The target is a methyltransferase small domain-containing protein from Saccharomycetales.

Target sequence: MLPTPYVKCDYSKVYEPSEDSFLLLDALEEDKQYLQQKFQNQLAVVCELGPGSGIVTTFLMQNEIPIKNSLYFAVDINPWALETTLDTAKRNSCEKYFMDPVRSSLCSSFRNNEIDLLVFNPPYVPAEEVPLIPKSKEYIDEWLDLALLGGKDGMDVTQIVLDNLNQTLSTKGIAYILFCARNKPEEVVKLMKKKYNWDSKLIVHRKAGWEVLSVYRFYKDI

Starting minibinder sequence: MKFLVKVLRELKTLDSENDKEEIKEVKKAVKKLFRLFEDLKKNEEIRKLVAKIFKLKSGQDFDFDDDIDVEVDDEDDDEEIEKLTKEIEKILN

Backbone model:
Amino acid sequence: MLPTPYVKCDYSKVYEPSEDSFLLLDALEEDKQYLQQKFQNQLAVVCELGPGSGIVTTFLMQNEIPIKNSLYFAVDINPWALETTLDTAKRNSCEKYFMDPVRSSLCSSFRNNEIDLLVFNPPYVPAEEVPLIPKSKEYIDEWLDLALLGGKDGMDVTQIVLDNLNQTLSTKGIAYILFCARNKPEEVVKLMKKKYNWDSKLIVHRKAGWEVLSVYRFYKDI
Amino acid sequence: MKFLVKVLRELKTLDSENDKEEIKEVKKAVKKLFRLFEDLKKNEEIRKLVAKIFKLKSGQDFDFDDDIDVEVDDEDDDEEIEKLTKEIEKILN
């Protein structure tokens, strides 16, 4: 329904937008009115982890999700992704919005409990292990692997983010996280409720080849 | 933290009499940045520069614990604000 941001970048350096990217956009569009009502009359802090091409952060800004009065942070350890995200935002006339790239390991640079909207398309592909952080910007192929490979069950990076949601999100904070079927998201959300009392809702899902991708919203309605 | 510099340059373009609500929103955004990033909050030099910029633009103190007295020369407010913003940018690099 909402237009997809225009992306033109070097896909040898950053993850190309694909079915998972578009599913995450669809989830955010589905919940747009919910988010606007939840954060109305506030200054919202928005963080995307692992922006890749910048398509999701740009979509959030273009559509003023969660609200017009938002600060946007695109967070990655990959310097190519940060540069590309700035370029994508500029290409879509988003210079008027308050957005900053942050080179950080996940949310480590942020004071606890200050993020209102967290959006994460994680490296969800199962592999023997998560790749090491490349030693320099010039190891381009290694940066791309880091964007894709999520260790055993594809959950190594995602689980770190989930285990820290209580410390990361503000009182009204909400997270949107993408999974593939091999991540076993139904088991993950049950454990998140049991262990941390996070509620979840499946917002959208789609078959992509042999695998089902899904986006869950994590929240606490207290 | 180029976002802080961007916001302060936007502050410079606002009119102190006609844009009071926009200046208030910028002040809120800057306060949020100091809250979000502890390294920024701990930097006393940056806090003093920001407080001086807001005193020059709005005549009011910024909500830090430090008291900062700033004498304002209305003839050169925009030039002094840009000078202070550049100093912040240098520190953040």

All structures and binding outcomes described here are computed predictions, not measurements.

The first round tests F3Y on the binder's first helix, where Phe3 lies against Leu71, Phe73, Phe98 and Asp100 of the target. Predicted affinity falls below that of the starting design, which remains the running best. The variant has no reliable bound structure, but its added hydroxyl may be hard to accommodate among mostly nonpolar neighbours.

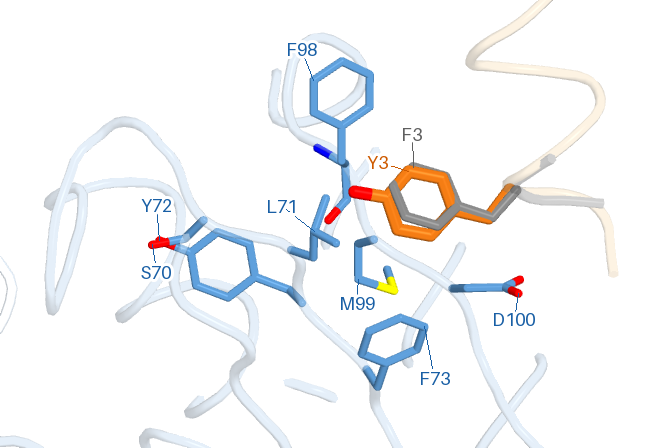
F3Y, with the old side chain in gray, the new one in orange and target residues, including Leu71, Phe73, Phe98 and Asp100, in blue. Here and below, any dashes link polar atoms that lie close in one sampled model; the text goes by what most predictions agree on, which may be fewer bonds.

Next comes L36F+F37I. Binder Leu36, on the second helix, contacts target Val45, Phe73 and Glu114 and shares a backbone hydrogen bond with Arg111, while the adjoining loop residue Phe37 meets target Phe73, Ser109 and Phe110. The pair is predicted to underperform the running best. Its placement is uncertain. Both positions stay hydrophobic, suggesting a problem of shape, though neither mutation can be singled out.

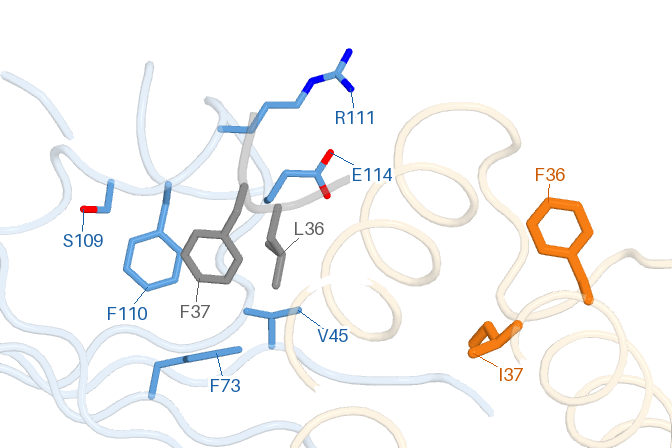
L36F+F37I laid onto the earlier design's pose, near target Val45, Phe73, Phe110 and Glu114.

F37M alone replaces the ring that rests on target Phe73, Ser109 and Phe110. With this mutation, the target is expected to find the binder a looser partner. No dependable complex emerges, but a flexible methionine is plausibly a poor substitute for a flat ring beside aromatic target residues.

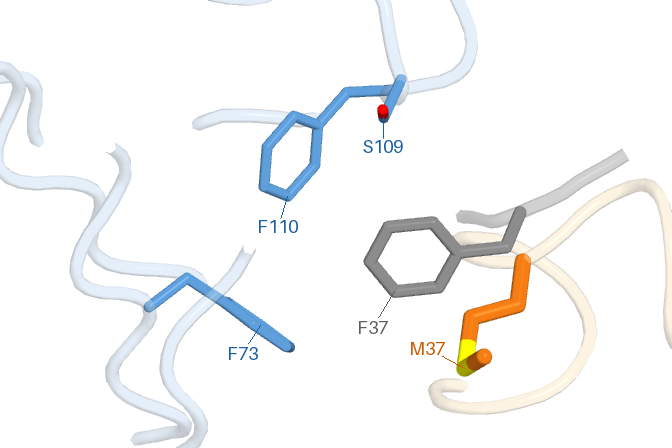
F37M laid onto the earlier design's pose, beside target Phe73, Ser109 and Phe110.

F3W+L36R alters two binder residues that share target Phe73, with Phe3 also reaching the target's Leu71 and Phe98, and Leu36 its Val45. Computed affinity is diminished versus the running best. The new contacts cannot be assigned, and the cause could be the bulk of tryptophan, a charge on a nonpolar surface, or both.

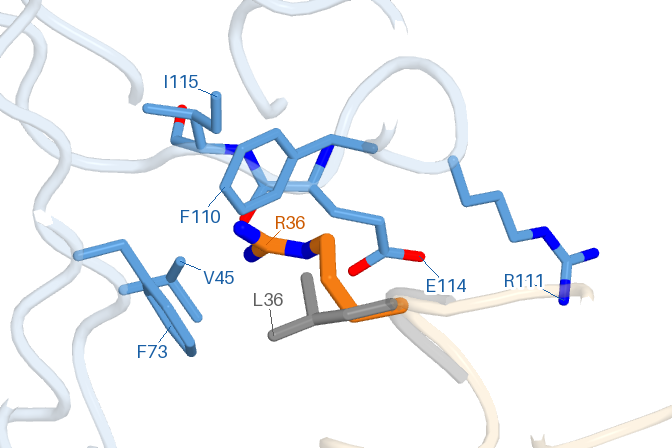
L36R laid onto the earlier design's pose, among target Val45, Phe73, Arg111 and Glu114.

E25Q+R35Q removes two charges from the second helix. Binder Glu25 hydrogen-bonds to target Asn69, and binder Arg35 forms a salt bridge with target Glu114 while lying near the positive Arg111. In the predictions, this pair roughly matches the running best and is not carried forward. Its bound geometry is unresolved. Losing the salt bridge may be offset by relief from repulsion.

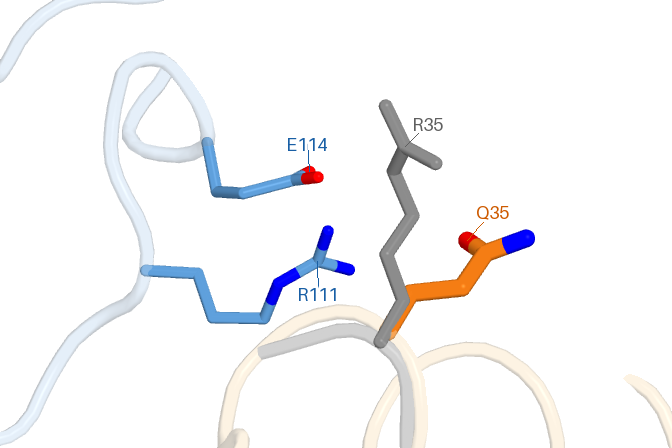
R35Q beside target Arg111 and Glu114.

A29W enlarges a second-helix alanine that only grazes target Leu43 and Leu71. Built into the binder, it makes for a looser predicted partner. There is no trustworthy structure to inspect, but the space over these leucines may be too shallow for an indole ring.

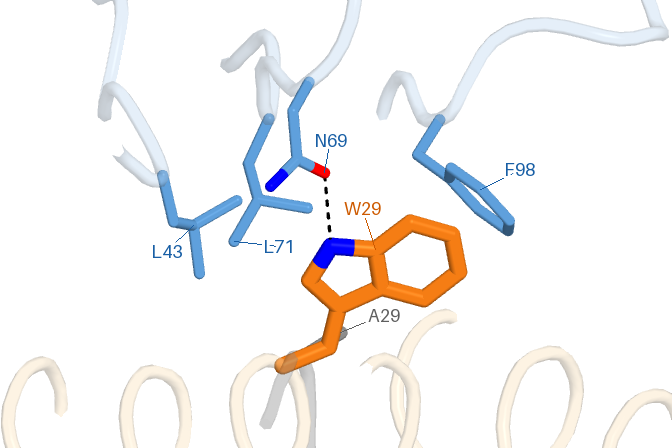
A29W with target Leu43, Asn69, Leu71 and Phe98.

The following round, V7K+E25N, changes the first-helix valine that touches target Phe98 and the glutamate bonded to target Asn69. Modelled affinity drops relative to the running best. With no settled binding mode, a lost hydrophobic contact at binder position 7 cannot be distinguished from a shortened reach at position 25.

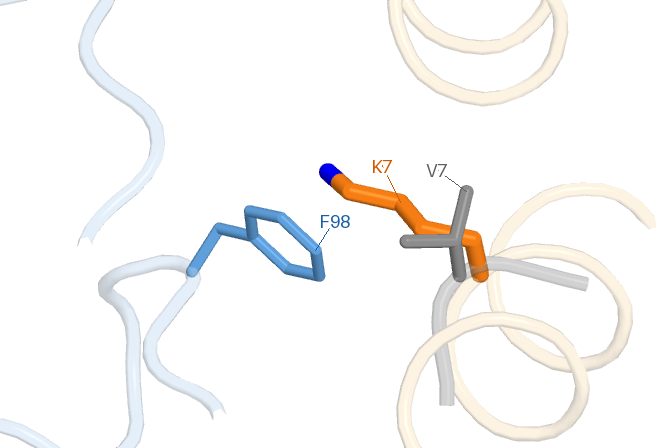
V7K next to target Phe98.

R35D reverses the charge of the binder arginine that pairs with target Glu114 near Arg111. The variant is computed to underperform the running best. Its contacts are uncertain, although an aspartate would probably turn the attraction to target Glu114 into repulsion and offer less surface for packing.

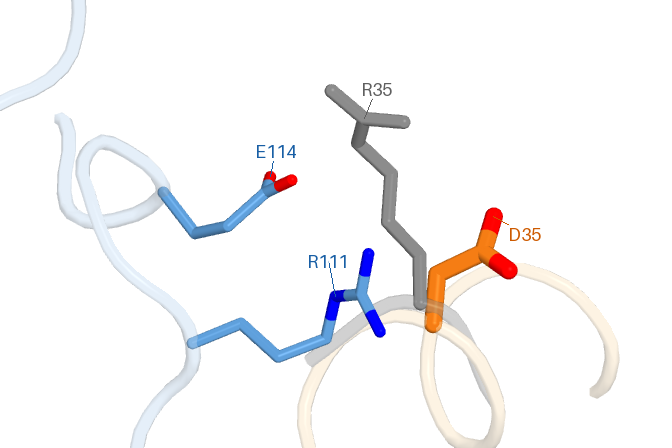
R35D near target Arg111 and Glu114.

V7L lengthens the binder side chain that meets target Phe98. If leucine is placed here, the target is predicted to hold the binder more loosely. The complex cannot be modelled with confidence. Since leucine is also hydrophobic, the compact shape of valine may be what suits this contact.

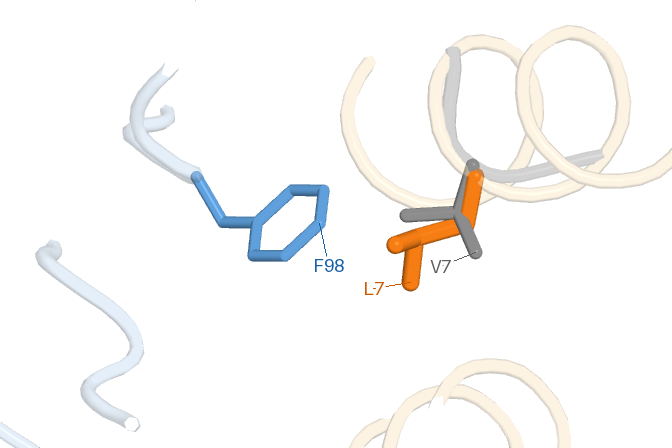
V7L laid onto the earlier design's pose, beside target Phe98.

E10K reverses a charge one turn further along the first helix, where Glu10 also leans on target Phe98. Predicted affinity improves, and this variant becomes the running best. Binder Lys10 keeps the contact, and binder Phe3 now also reaches target Met99. Lysine may better suit an aromatic ring in a stretch of the target that carries the acidic Glu95 and Asp100, although no new salt bridge appears.

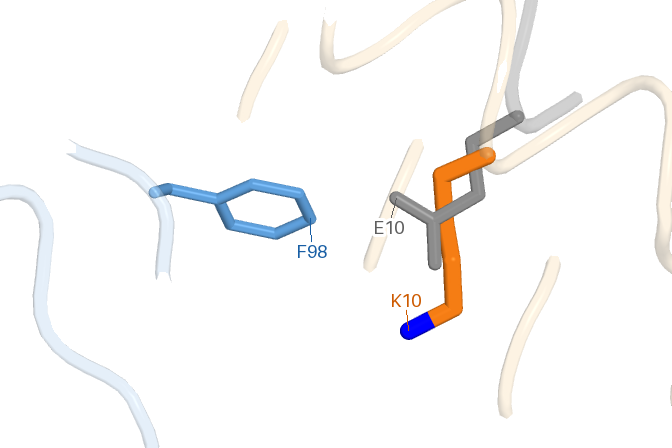
E10K alongside target Phe98.

With Lys10 in place, F37S removes the binder ring that covers target Phe73, Ser109 and Phe110. In predicted binding it falls far short of the running best. No clear bound arrangement is found, but a small, polar serine presumably leaves this aromatic patch largely uncovered.

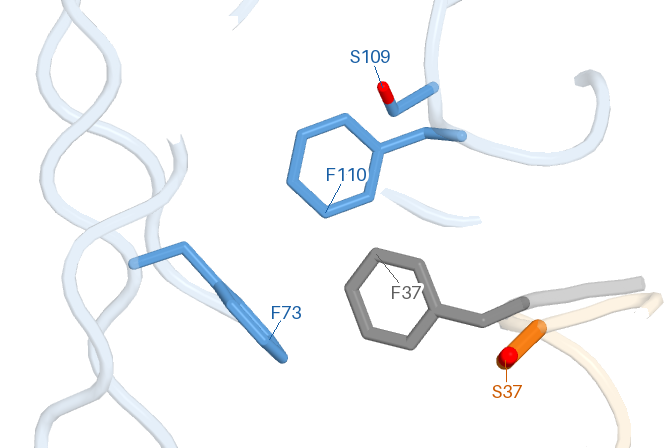
F37S with target Phe73, Ser109 and Phe110.

F3N puts a small amide where binder Phe3 spans target Leu71, Phe73, Phe98, Met99 and Asp100. The target is expected to find this binder a tighter partner, and the mutation joins E10K in the running best. Asn3 gives up target Leu71 and Phe73 but hydrogen-bonds to the backbone of Met99, and its own backbone stays bonded to Asp100. Binder Lys6 and Leu33 gain contacts with target Phe98 and Leu71, respectively. The new bond may help, and a smaller residue may let both helices settle closer.

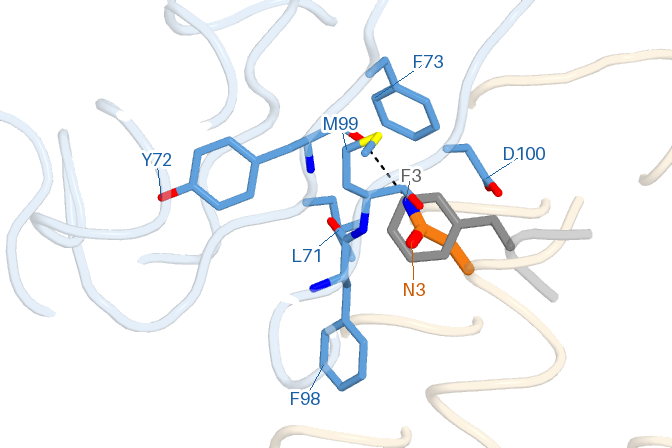
F3N among target Leu71, Phe73, Phe98, Met99 and Asp100.

N3L+K28Q then replaces that asparagine, with its bond to target Met99, and a second-helix lysine that merely brushes target Leu43. Computed affinity improves greatly, and both mutations enter the running best. Binder Leu3 loses target Met99 but recovers Phe73, keeping Phe98 and the backbone bond to Asp100. Binder Gln28 lies against target Leu43 and hydrogen-bonds to Asn69, which binder Glu25 releases. Leucine plausibly restores hydrophobic contact without the bulk of a ring, but this round does not separate the two contributions.

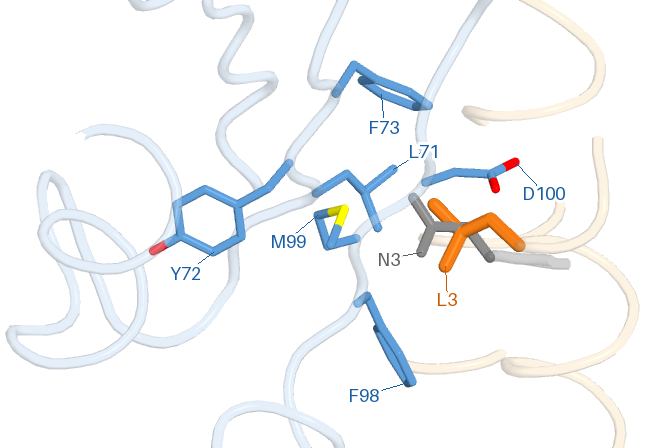
N3L with target Leu71, Phe73, Phe98, Met99 and Asp100.

R35I substitutes for the binder arginine that now touches both target Arg111 and Glu114, forming a salt bridge with the latter. The variant stands about level with the running best in predicted binding and is not kept. Ile35 touches the same two residues without any charge. Attraction and repulsion may nearly cancel for arginine, so that packing alone serves as well.

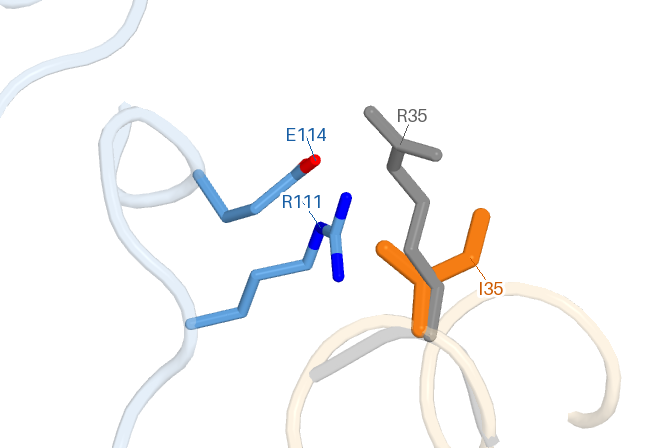
R35I beside target Arg111 and Glu114.

L36F, now on its own, enlarges the binder leucine seated on target Val45, Phe73 and Glu114. With it installed, the binder is predicted to be a far looser partner. Phe36 keeps those neighbours and adds target Phe110, but the backbone hydrogen bond with Arg111 disappears. Binder Arg35 also parts from target Arg111, and binder Gln28 from target Leu43. The ring seems to wedge the second helix out of position, costing more than its extra contact returns.

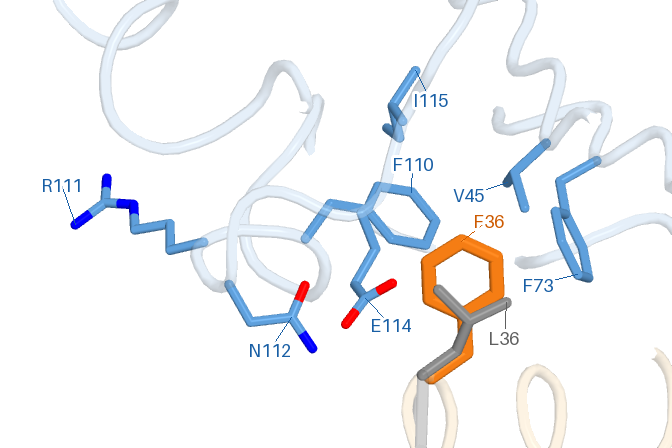
L36F among target Val45, Phe73, Phe110, Arg111 and Glu114.

L3E introduces an acid where binder Leu3 contacts target Phe73, Phe98 and Asp100. Modelled affinity is sharply diminished versus the running best. Glu3 retains these contacts and adds target Leu71 and Met99, but its carboxylate lies near that of Asp100. Repulsion, together with the cost of stripping water from a charge, probably outweighs the broader contact.

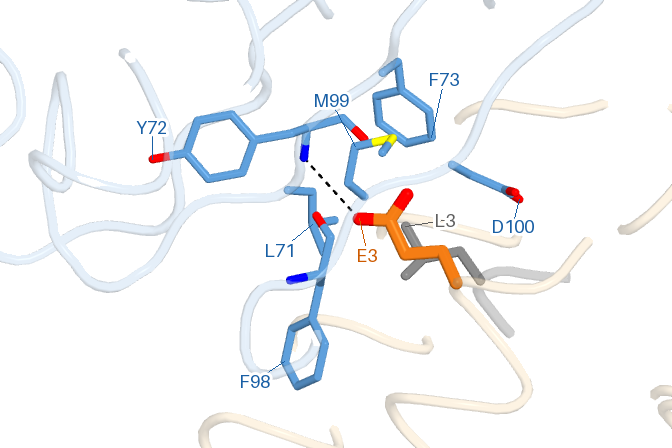
L3E near target Leu71, Phe73, Phe98, Met99 and Asp100.

F37Q offers a polar amide in place of the binder ring on target Phe73, Ser109 and Phe110. It is predicted to underperform the running best. Gln37 makes no lasting contact with the target. In addition, binder Leu33 leaves target Phe73, and binder Lys2 and Leu3 lose their backbone bonds to target Asp100. The ring therefore appears to steady the interface well beyond its own neighbours.

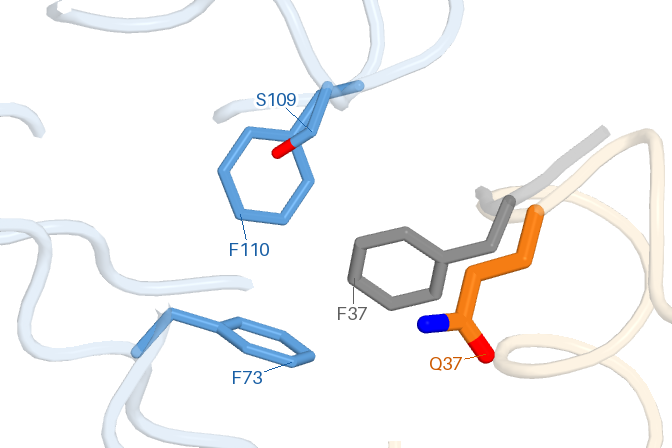
F37Q with target Phe73, Ser109 and Phe110.

Q28E puts a charge on the binder side chain that touches target Leu43 and hydrogen-bonds to Asn69. The target is expected to find this an essentially unchanged partner, and the running best keeps Gln28. Glu28 loses the hydrogen bond and only skims target Leu43. These contacts thus seem to add little, which suggests, without proving, that Leu3 supplies most of the gain from N3L+K28Q.

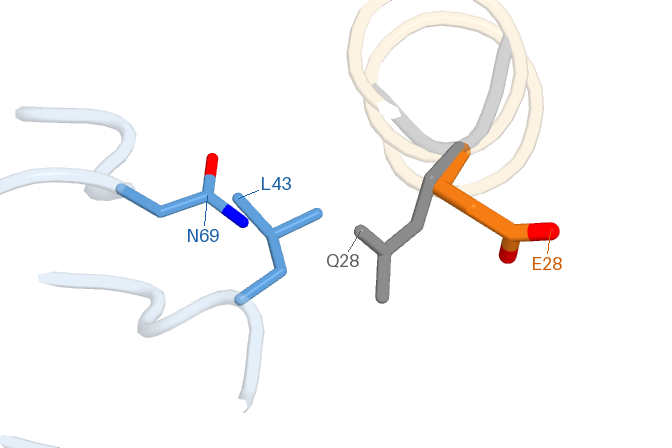
Q28E beside target Leu43 and Asn69.

The best design overall is F3L+E10K+K28Q relative to the start. It is predicted to bind far better than the starting design, and its interface is modelled with confidence.

Final sequence: MKLLVKVLRKLKTLDSENDKEEIKEVKQAVKKLFRLFEDLKKNEEIRKLVAKIFKLKSGQDFDFDDDIDVEVDDEDDDEEIEKLTKEIEKILN

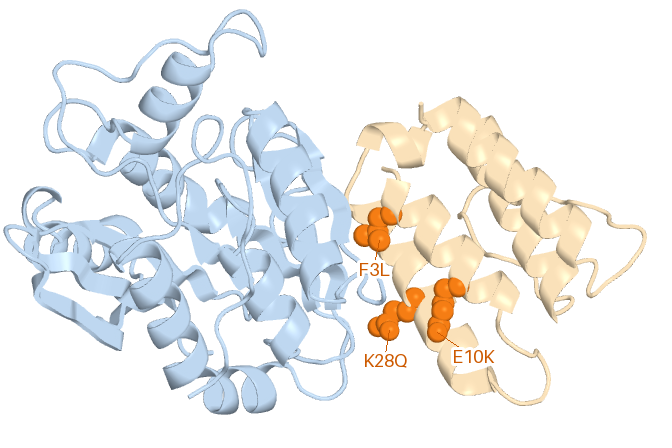
The whole final complex, with the target in pale blue, the binder in pale orange and the side chains that differ from the start as orange spheres.

The predictions favor a binder that covers the target's hydrophobic strand residues Val45, Leu71 and Phe73, and the loop rings Phe98 and Phe110, with closely fitted side chains. Binder position 37 does best with phenylalanine, ahead of methionine, glutamine or serine. Position 36 prefers leucine, with its backbone bond to target Arg111 intact. Position 3 favors a moderately sized, uncharged residue: leucine is present in the best design, and even asparagine surpasses phenylalanine.

Around this core, the predictions favor binder Val7 and Lys10 against target Phe98, and alanine over tryptophan at binder position 29. Binder Lys32 and Leu33 also cover the strands, the lysine forming a salt bridge with target Glu114, but neither is varied here. Binder positions 28 and 35 are more permissive, accepting glutamine or glutamate at the former and arginine or isoleucine at the latter. The changes to avoid are bulky rings at binder positions 3, 29 and 36, loss of the ring at 37, and acids at 3 or 35, where they would face the target's Asp100 or Glu114.